Fitting a minibinder to YfeD

The binder described here covered a surface of Escherichia coli YfeD made up of the N-terminal loop and several helices, where hydrophobic side chains lie among charged ones. All structures and effects below are a model's predictions, plausible but untested by experiment.

Target sequence: MKRLRNKMTTEELAECLGVAKQTVNRWIREKGWKTEKFPGVKGGRARLILVDTQVCEFIQNTPAFHNTPMLMEAEERIAEYAPGARAPAYRQIINAIDNMTDIEQEKVAQFLSREGIRNFLARLDIDESA

Starting binder: DEEEKEEEEFKKFVKKMYKEFEEALILYEKGDSDKFYDVYDMINNSPFSDKYKFRVIAVLREKFGPDNPIAAVILNLILYALYKEEKKRKAAKQ

The two are predicted to dock like this:
Amino acid sequence: MKRLRNKMTTEELAECLGVAKQTVNRWIREKGWKTEKFPGVKGGRARLILVDTQVCEFIQNTPAFHNTPMLMEAEERIAEYAPGARAPAYRQIINAIDNMTDIEQEKVAQFLSREGIRNFLARLDIDESA
Amino acid sequence: DEEEKEEEEFKKFVKKMYKEFEEALILYEKGDSDKFYDVYDMINNSPFSDKYKFRVIAVLREKFGPDNPIAAVILNLILYALYKEEKKRKAAKQ
Repeated sequence: MKRLRNKMTTEELAECLGVAKQTVNRWIREKGWKTEKFPGVKGGRARLILVDTQVCEFIQNTPAFHNTPMLMEAEERIAEYAPGARAPAYRQIINAIDNMTDIEQEKVAQFLSREGIRNFLARLDIDESA
Repeated sequence: DEEEKEEEEFKKFVKKMYKEFEEALILYEKGDSDKFYDVYDMINNSPFSDKYKFRVIAVLREKFGPDNPIAAVILNLILYALYKEEKKRKAAKQ
């Protein structure tokens, strides 16, 4: 079983999440995640990422974490066995909305109120009849 | 009957898992991550069918996931591990 720990190297976290190490390095830089230098590795440049609430909040809303084929299959199984559980796509949409600023949410809500869901989908070129 | 008895036992198990998972969250904040994986073992090694094991994940998500990003991420990892175990069990029936 892949294990999330309170402190992890970039390699460990990347493997745990099923992403490339360079992706984790980019997240550290862009989000300013807290790290500690790991003293046991000469020339290894090992860093321990503090896997706290900020890090986990980012991870839970990251498409790369949610879109692994195996996790999507597992989500389908849980939906089958737990009627009323939300589908993965619905959860991804809700999580994306939760990551928007209050201003962004208000603007999207105003657009939907005036233009409707059909026009919103049309602007995104989303069509179920394709 | 048999389904009613299993549901009652499941509700008791869920109550226990709420307590154990909440304790695991407290320990994680203190730097001890191991309790979560004891919770995984309790679920995976329980006498319940895979249906109920996945239901445990669903209820833990509803209770802890919305307000705790650590819980949300860990529960996804536990779900993945349970799914891998379900696949092994189904393959072994062949």

The 94-residue binder met the target's N-terminal loop with helices 1 and 2, laid helix 4 across the surface from C56 to R77, and rested helix 3 near the target's Y81. Each candidate made substitutions in the baseline, the best binder so far.

D50E/L77F seemed to help predicted binding and became the baseline. On helix 4, F77 kept leucine's contacts with target L4 and C16 and also reached F65, while E50 on helix 3 still only grazed target Y81. The ring may have filled that hydrophobic patch better, though the substitutions were not separated.

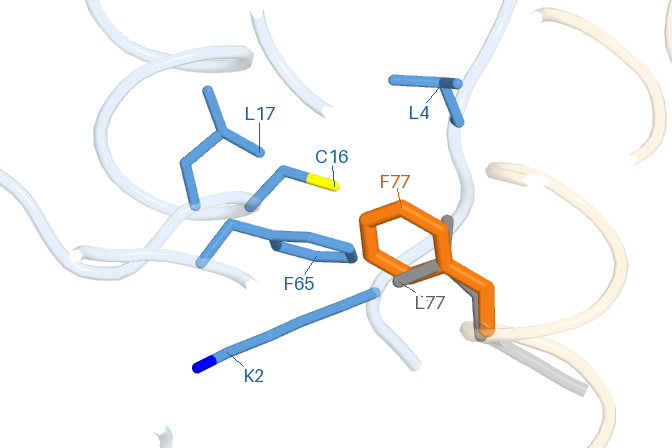
L77F, with the old side chain gray, the new one orange, and target residues including L4, C16 and F65 blue. Each close-up shows one of several predicted models, with close polar atoms joined by dashes; the text counts only contacts that most of the models share.

With I74Q/F77L, the modelled binder held the target slightly less firmly. Position 74 on helix 4 traded packing against target L4 for a hydrogen bond to its backbone, and L77 lost target C16 and F65. Thinner hydrophobic packing was a likely cause.

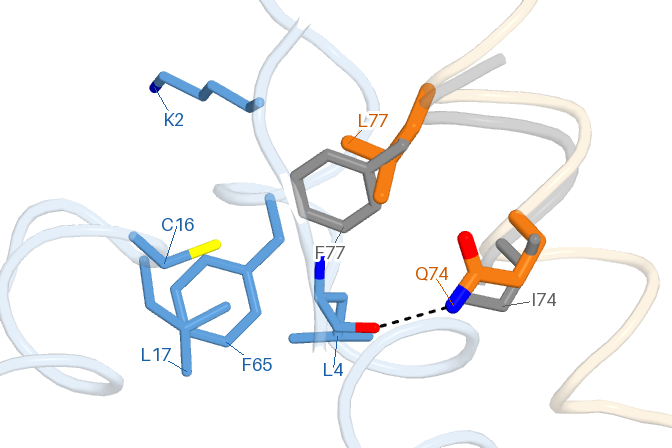
I74Q/F77L beside target L4, C16 and F65.

Judged against the baseline, D1S/F54Y/N76T conferred slightly improved predicted binding and was carried forward. On helix 4, T76 settled against target F65 and L71, a nonpolar patch that may suit its methyl group, whereas asparagine had only brushed L71 and E75. Y54 on helix 3 kept the same partners, and S1 made no lasting contact.

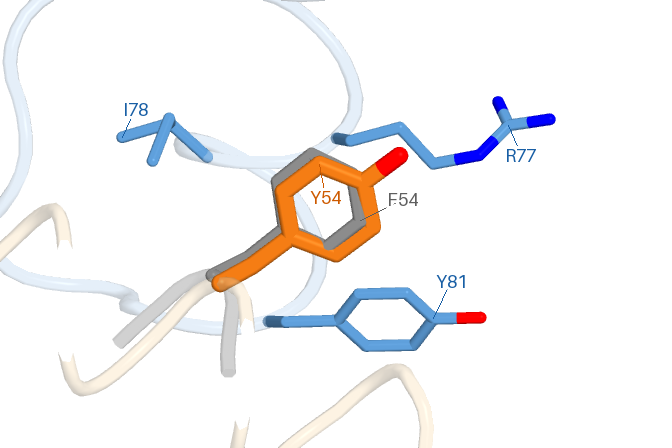
F54Y beside target R77, I78 and Y81.

E62D/K93Q left the binder's computed grip about as it was, and the baseline stood. D62 on helix 3 gained a salt bridge to target R86, but such pairs often add little when exposed to water. Position 93 still had no stable partner.

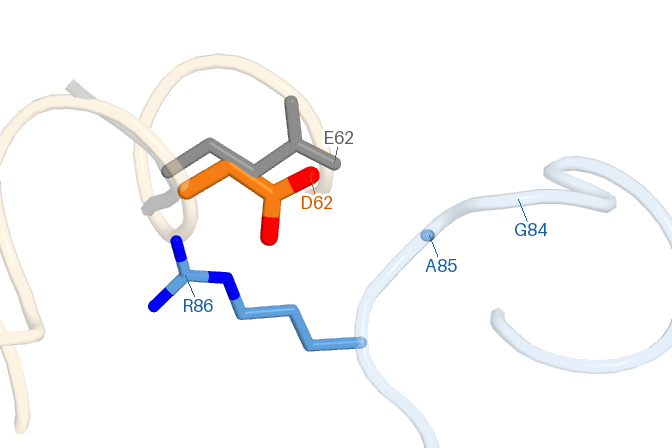
E62D near target G84, A85 and R86.

The S33D/V73L candidate was expected to bind more weakly. D33 on helix 2 added a salt bridge to target R5, and L73 on helix 4 reached target F65. However, the binder's Y28 lost hydrogen bonds to R5 and N6, suggesting that the new contacts came at the expense of existing ones.

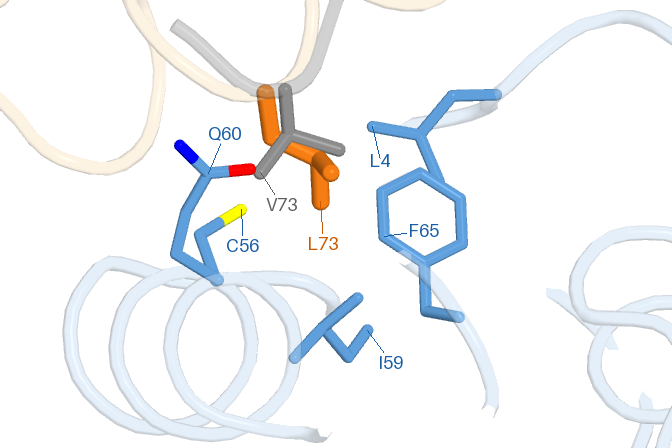
V73L among target L4, C56, I59, Q60 and F65.

L79I/E86Y/K87N, all on helix 4, seemed to hurt predicted binding. I79 lost leucine's contact with target E75, and Y86 replaced a salt bridge to target R77 with a hydrogen bond. Either could have mattered, while position 87 had little contact to lose.

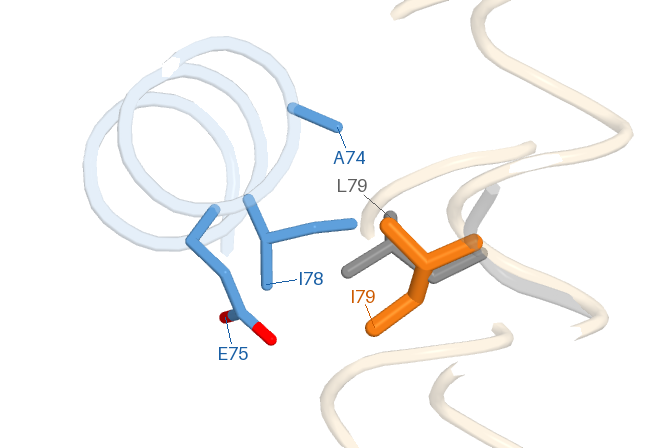
L79I beside target A74, E75 and I78.

With V73I/F77L/Y80V, the modelled binder held on slightly less firmly. Positions 73 and 77 both let go of target L4, and the shorter V80 no longer reached target M70. Helix 4 may have fitted less snugly, although all the new side chains were hydrophobic.

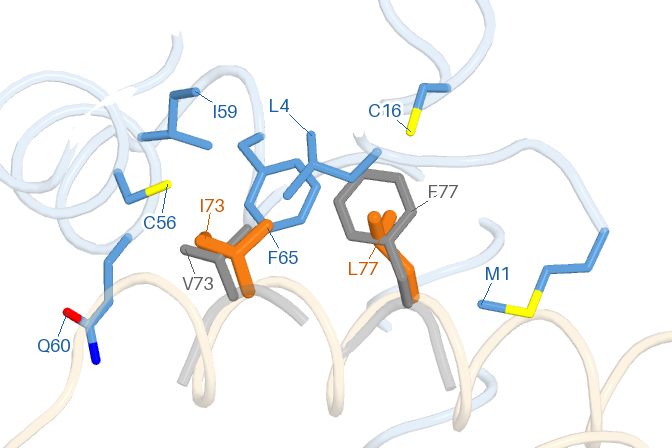
V73I/F77L near target L4, C16, C56 and F65.

Relative to the baseline, K51E/V73F diminished predicted binding. Position 51 on helix 3 stayed against target Y81 despite its reversed charge. F73 added target L17 and F65, but the binder's P69 lost C56 and its Y40 lost M1, as if the ring had nudged the surfaces apart.

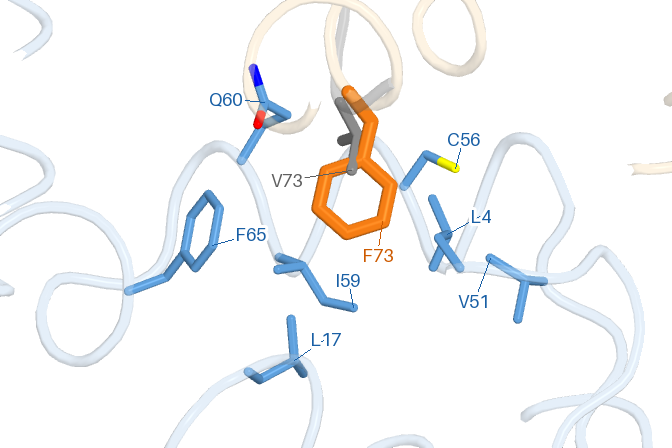
V73F among target L4, L17, C56, I59 and F65.

Altering the binder by Y54V/P69K kept its computed grip much the same. V54 retained target R77, I78 and Y81 without a ring. K69 on helix 4 kept proline's partners and added hydrogen bonds to target D98 and N99, perhaps offset by packing lost at binder positions 57, 70 and 72.

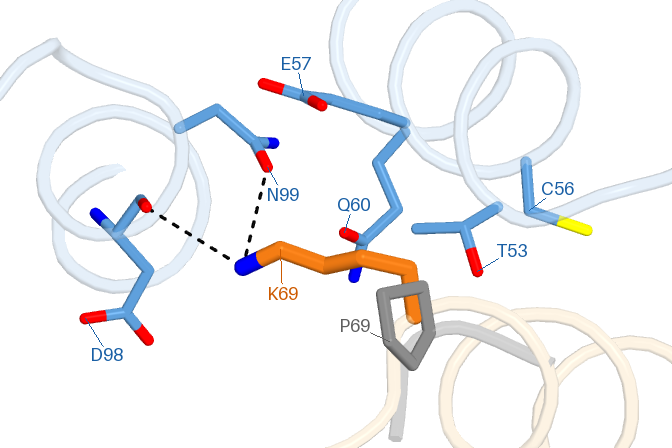
P69K near target T53, C56, E57, D98 and N99.

V73L/F77P was expected to bind more weakly than the baseline. L73 exchanged target Q60 for F65, and P77 gave up all of phenylalanine's partners, touching only target M1. Proline also lacks the backbone hydrogen that helices rely on, so it may have distorted helix 4.

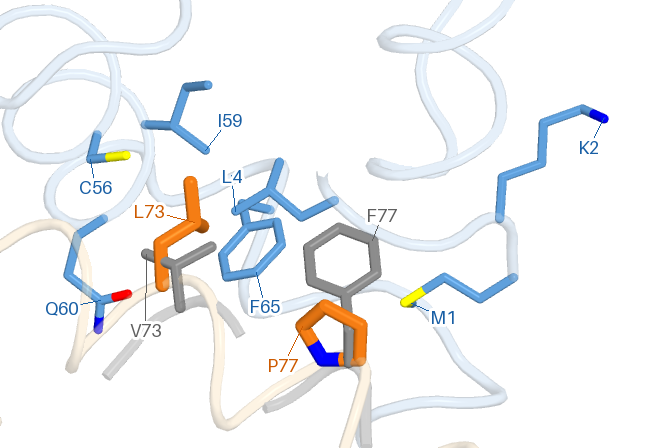
V73L/F77P near target M1, L4, C56 and F65.

R61F/V73L appeared to hurt binding in the model. On helix 3, F61 lay against target P88, and arginine's salt bridge to target E75 was gone. L73 again swapped Q60 for F65. The lost charge pair, the extra bulk at 73, or both could have been responsible.

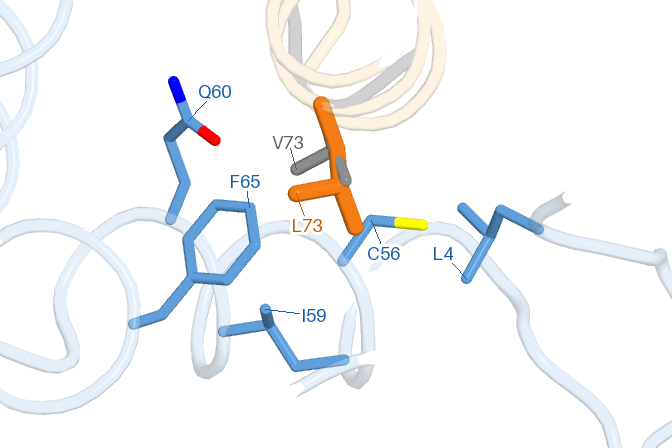
V73L beside target C56, I59, Q60 and F65.

With Y37W/T76Y/K84F, the binder was predicted to hold about as firmly as before. W37 on helix 2 preserved tyrosine's packing and its hydrogen bond to the backbone of target L4. Y76 added target H66 and E75, and F84 stayed on target M70. These sites apparently had room for large rings, without a net benefit.

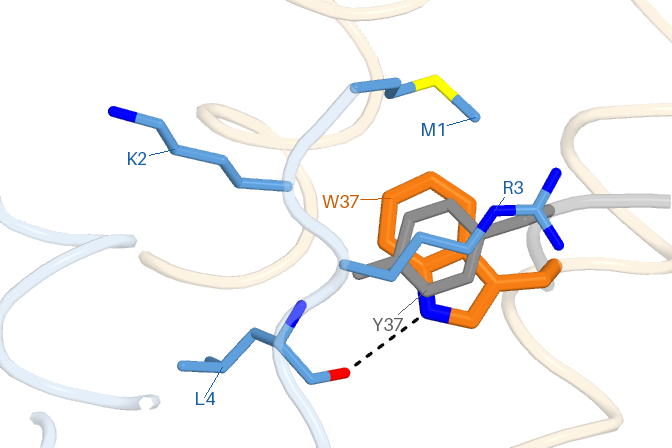
Y37W beside target M1, K2, R3 and L4.

Judged against the baseline, Y83Q/K87V conferred no clear change in predicted binding. On helix 4, Q83 lost target M70 and R77 but still hydrogen-bonded to E73, and V87 shed only glancing contacts. The tyrosine ring looked dispensable.

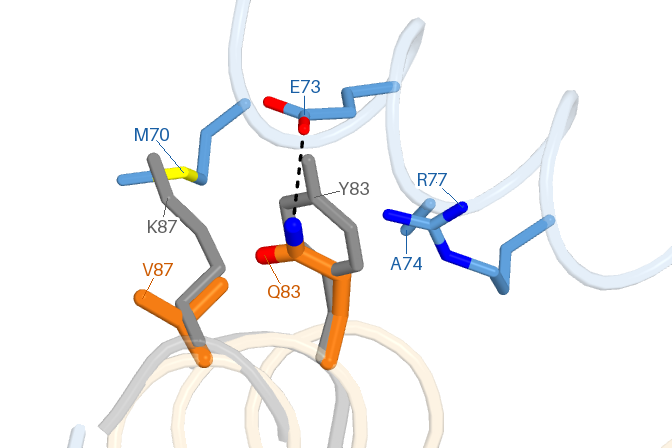
Y83Q/K87V near target M70, E73, A74 and R77.

S33R/I74L/Y83M greatly loosened the computed grip. Previously, S33 had sat against target R5 and N6, I74 against L4, and Y83 around E73. Placing arginine beside R5 might have caused repulsion, but this candidate could not be positioned reliably, so its contacts offered no explanation.

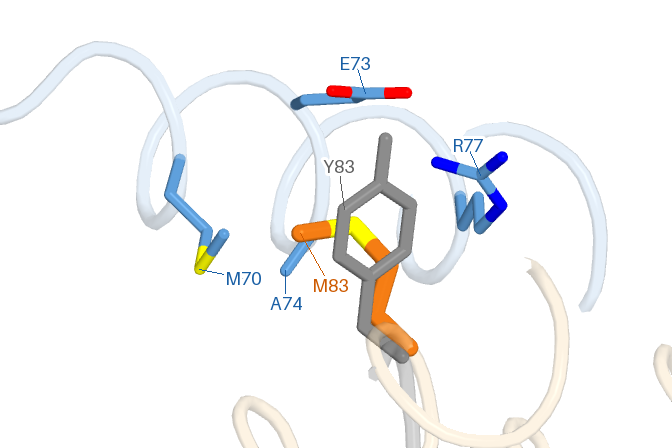
Y83M near target M70, E73, A74 and R77, with the old binder overlaid on the new pose.

The E62D/Y80V candidate was expected to bind slightly more tightly and became the baseline. V80 on helix 4 kept target L71 and released M70, while position 62 had no lasting contact before or after. The contacts did not explain the gain.

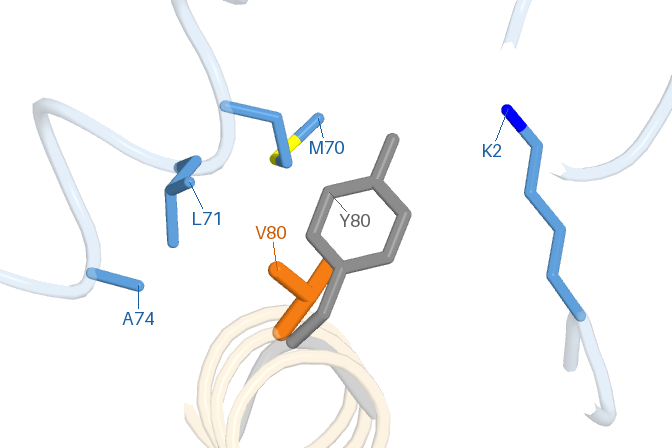
Y80V near target M70, L71 and A74.

Y28D/T76M/F77I seemed to hurt predicted binding badly. On helix 1, Y28 had packed against target R5 and N6 and hydrogen-bonded to the backbones of R5 and V51, whereas the short aspartate only skimmed N6. The binder's S33 also lost that loop, and M76 and I77 both lost target F65. Two parts of the interface had apparently suffered together.

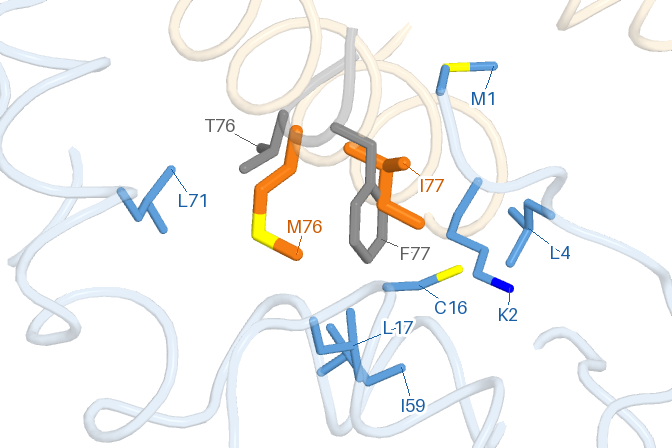
T76M/F77I near target M1, L4, L17 and L71.

With T76Q/Y83L/A92K, the modelled binder held the target about as firmly. Q76 traded packing against target F65 for a hydrogen bond to its backbone, and L83 kept tyrosine's packing without the bond to target E73. K92 found no partner. A new salt bridge from the binder's K87 to E73 may have compensated.

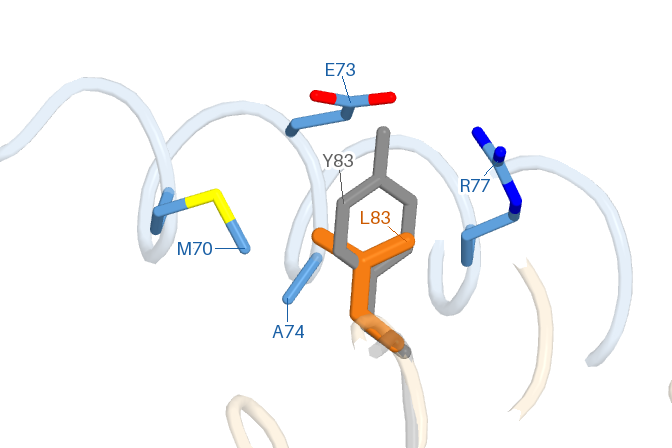
Y83L beside target M70, E73, A74 and R77.

Against the baseline, F77L/Y83G made little difference to predicted binding. G83 gave up nearly all of tyrosine's contacts, again suggesting that they mattered little. L77 lost target K2 but this time retained L4, C16 and F65 together, which may explain why it was tolerated.

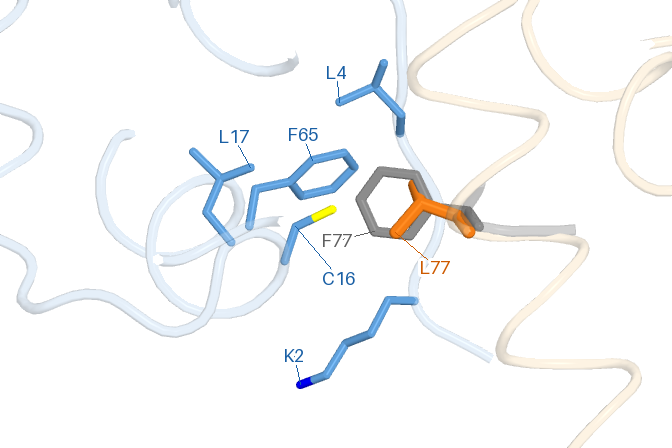
F77L near target K2, L4, C16 and F65.

The best design overall was the E62D/Y80V candidate. It carried D1S/D50E/F54Y/E62D/N76T/L77F/Y80V relative to the starting binder and was predicted to bind far better, with a confidently modelled interface.

Final binder: SEEEKEEEEFKKFVKKMYKEFEEALILYEKGDSDKFYDVYDMINNSPFSEKYKYRVIAVLRDKFGPDNPIAAVILTFILVALYKEEKKRKAAKQ

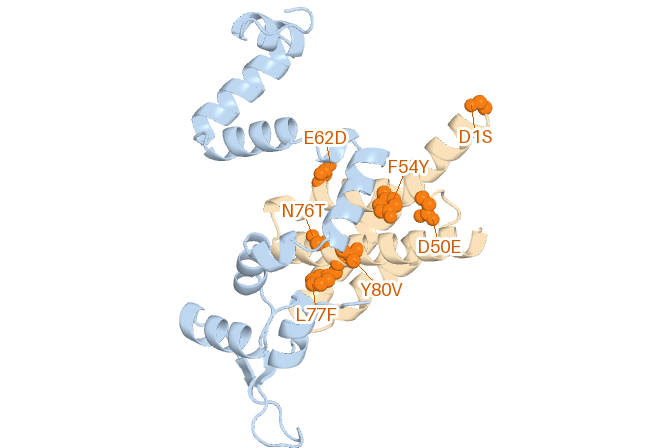
The final complex, with the target pale blue, the binder pale orange, and side chains that differ from the start as orange spheres.

The predictions favored a closely fitted, hydrophobic face on helix 4, although substitutions always came in groups and each position's role remains an inference. The preferred arrangement put a compact valine at 73 against target L4, C56 and I59, isoleucine at 74 against L4, and phenylalanine at 77 spanning L4, C16 and F65, where leucine sometimes sufficed. Threonine at 76 and valine at 80 covered target L71, and leucine at 79 met A74, E75 and I78.

Around that face, they favored keeping the binder's Y28, a small S33 and a hydrogen-bonding aromatic residue at 37 on the target's N-terminal loop, along with salt bridges from binder R61 to target E75 and binder E86 to target R77. Binder positions 54, 69, 76, 83 and 84 accepted varied side chains. The predictions argued against anything larger than valine at 73, proline at 77, and charged replacements at 28 or 33, even where a substitution added contacts of its own.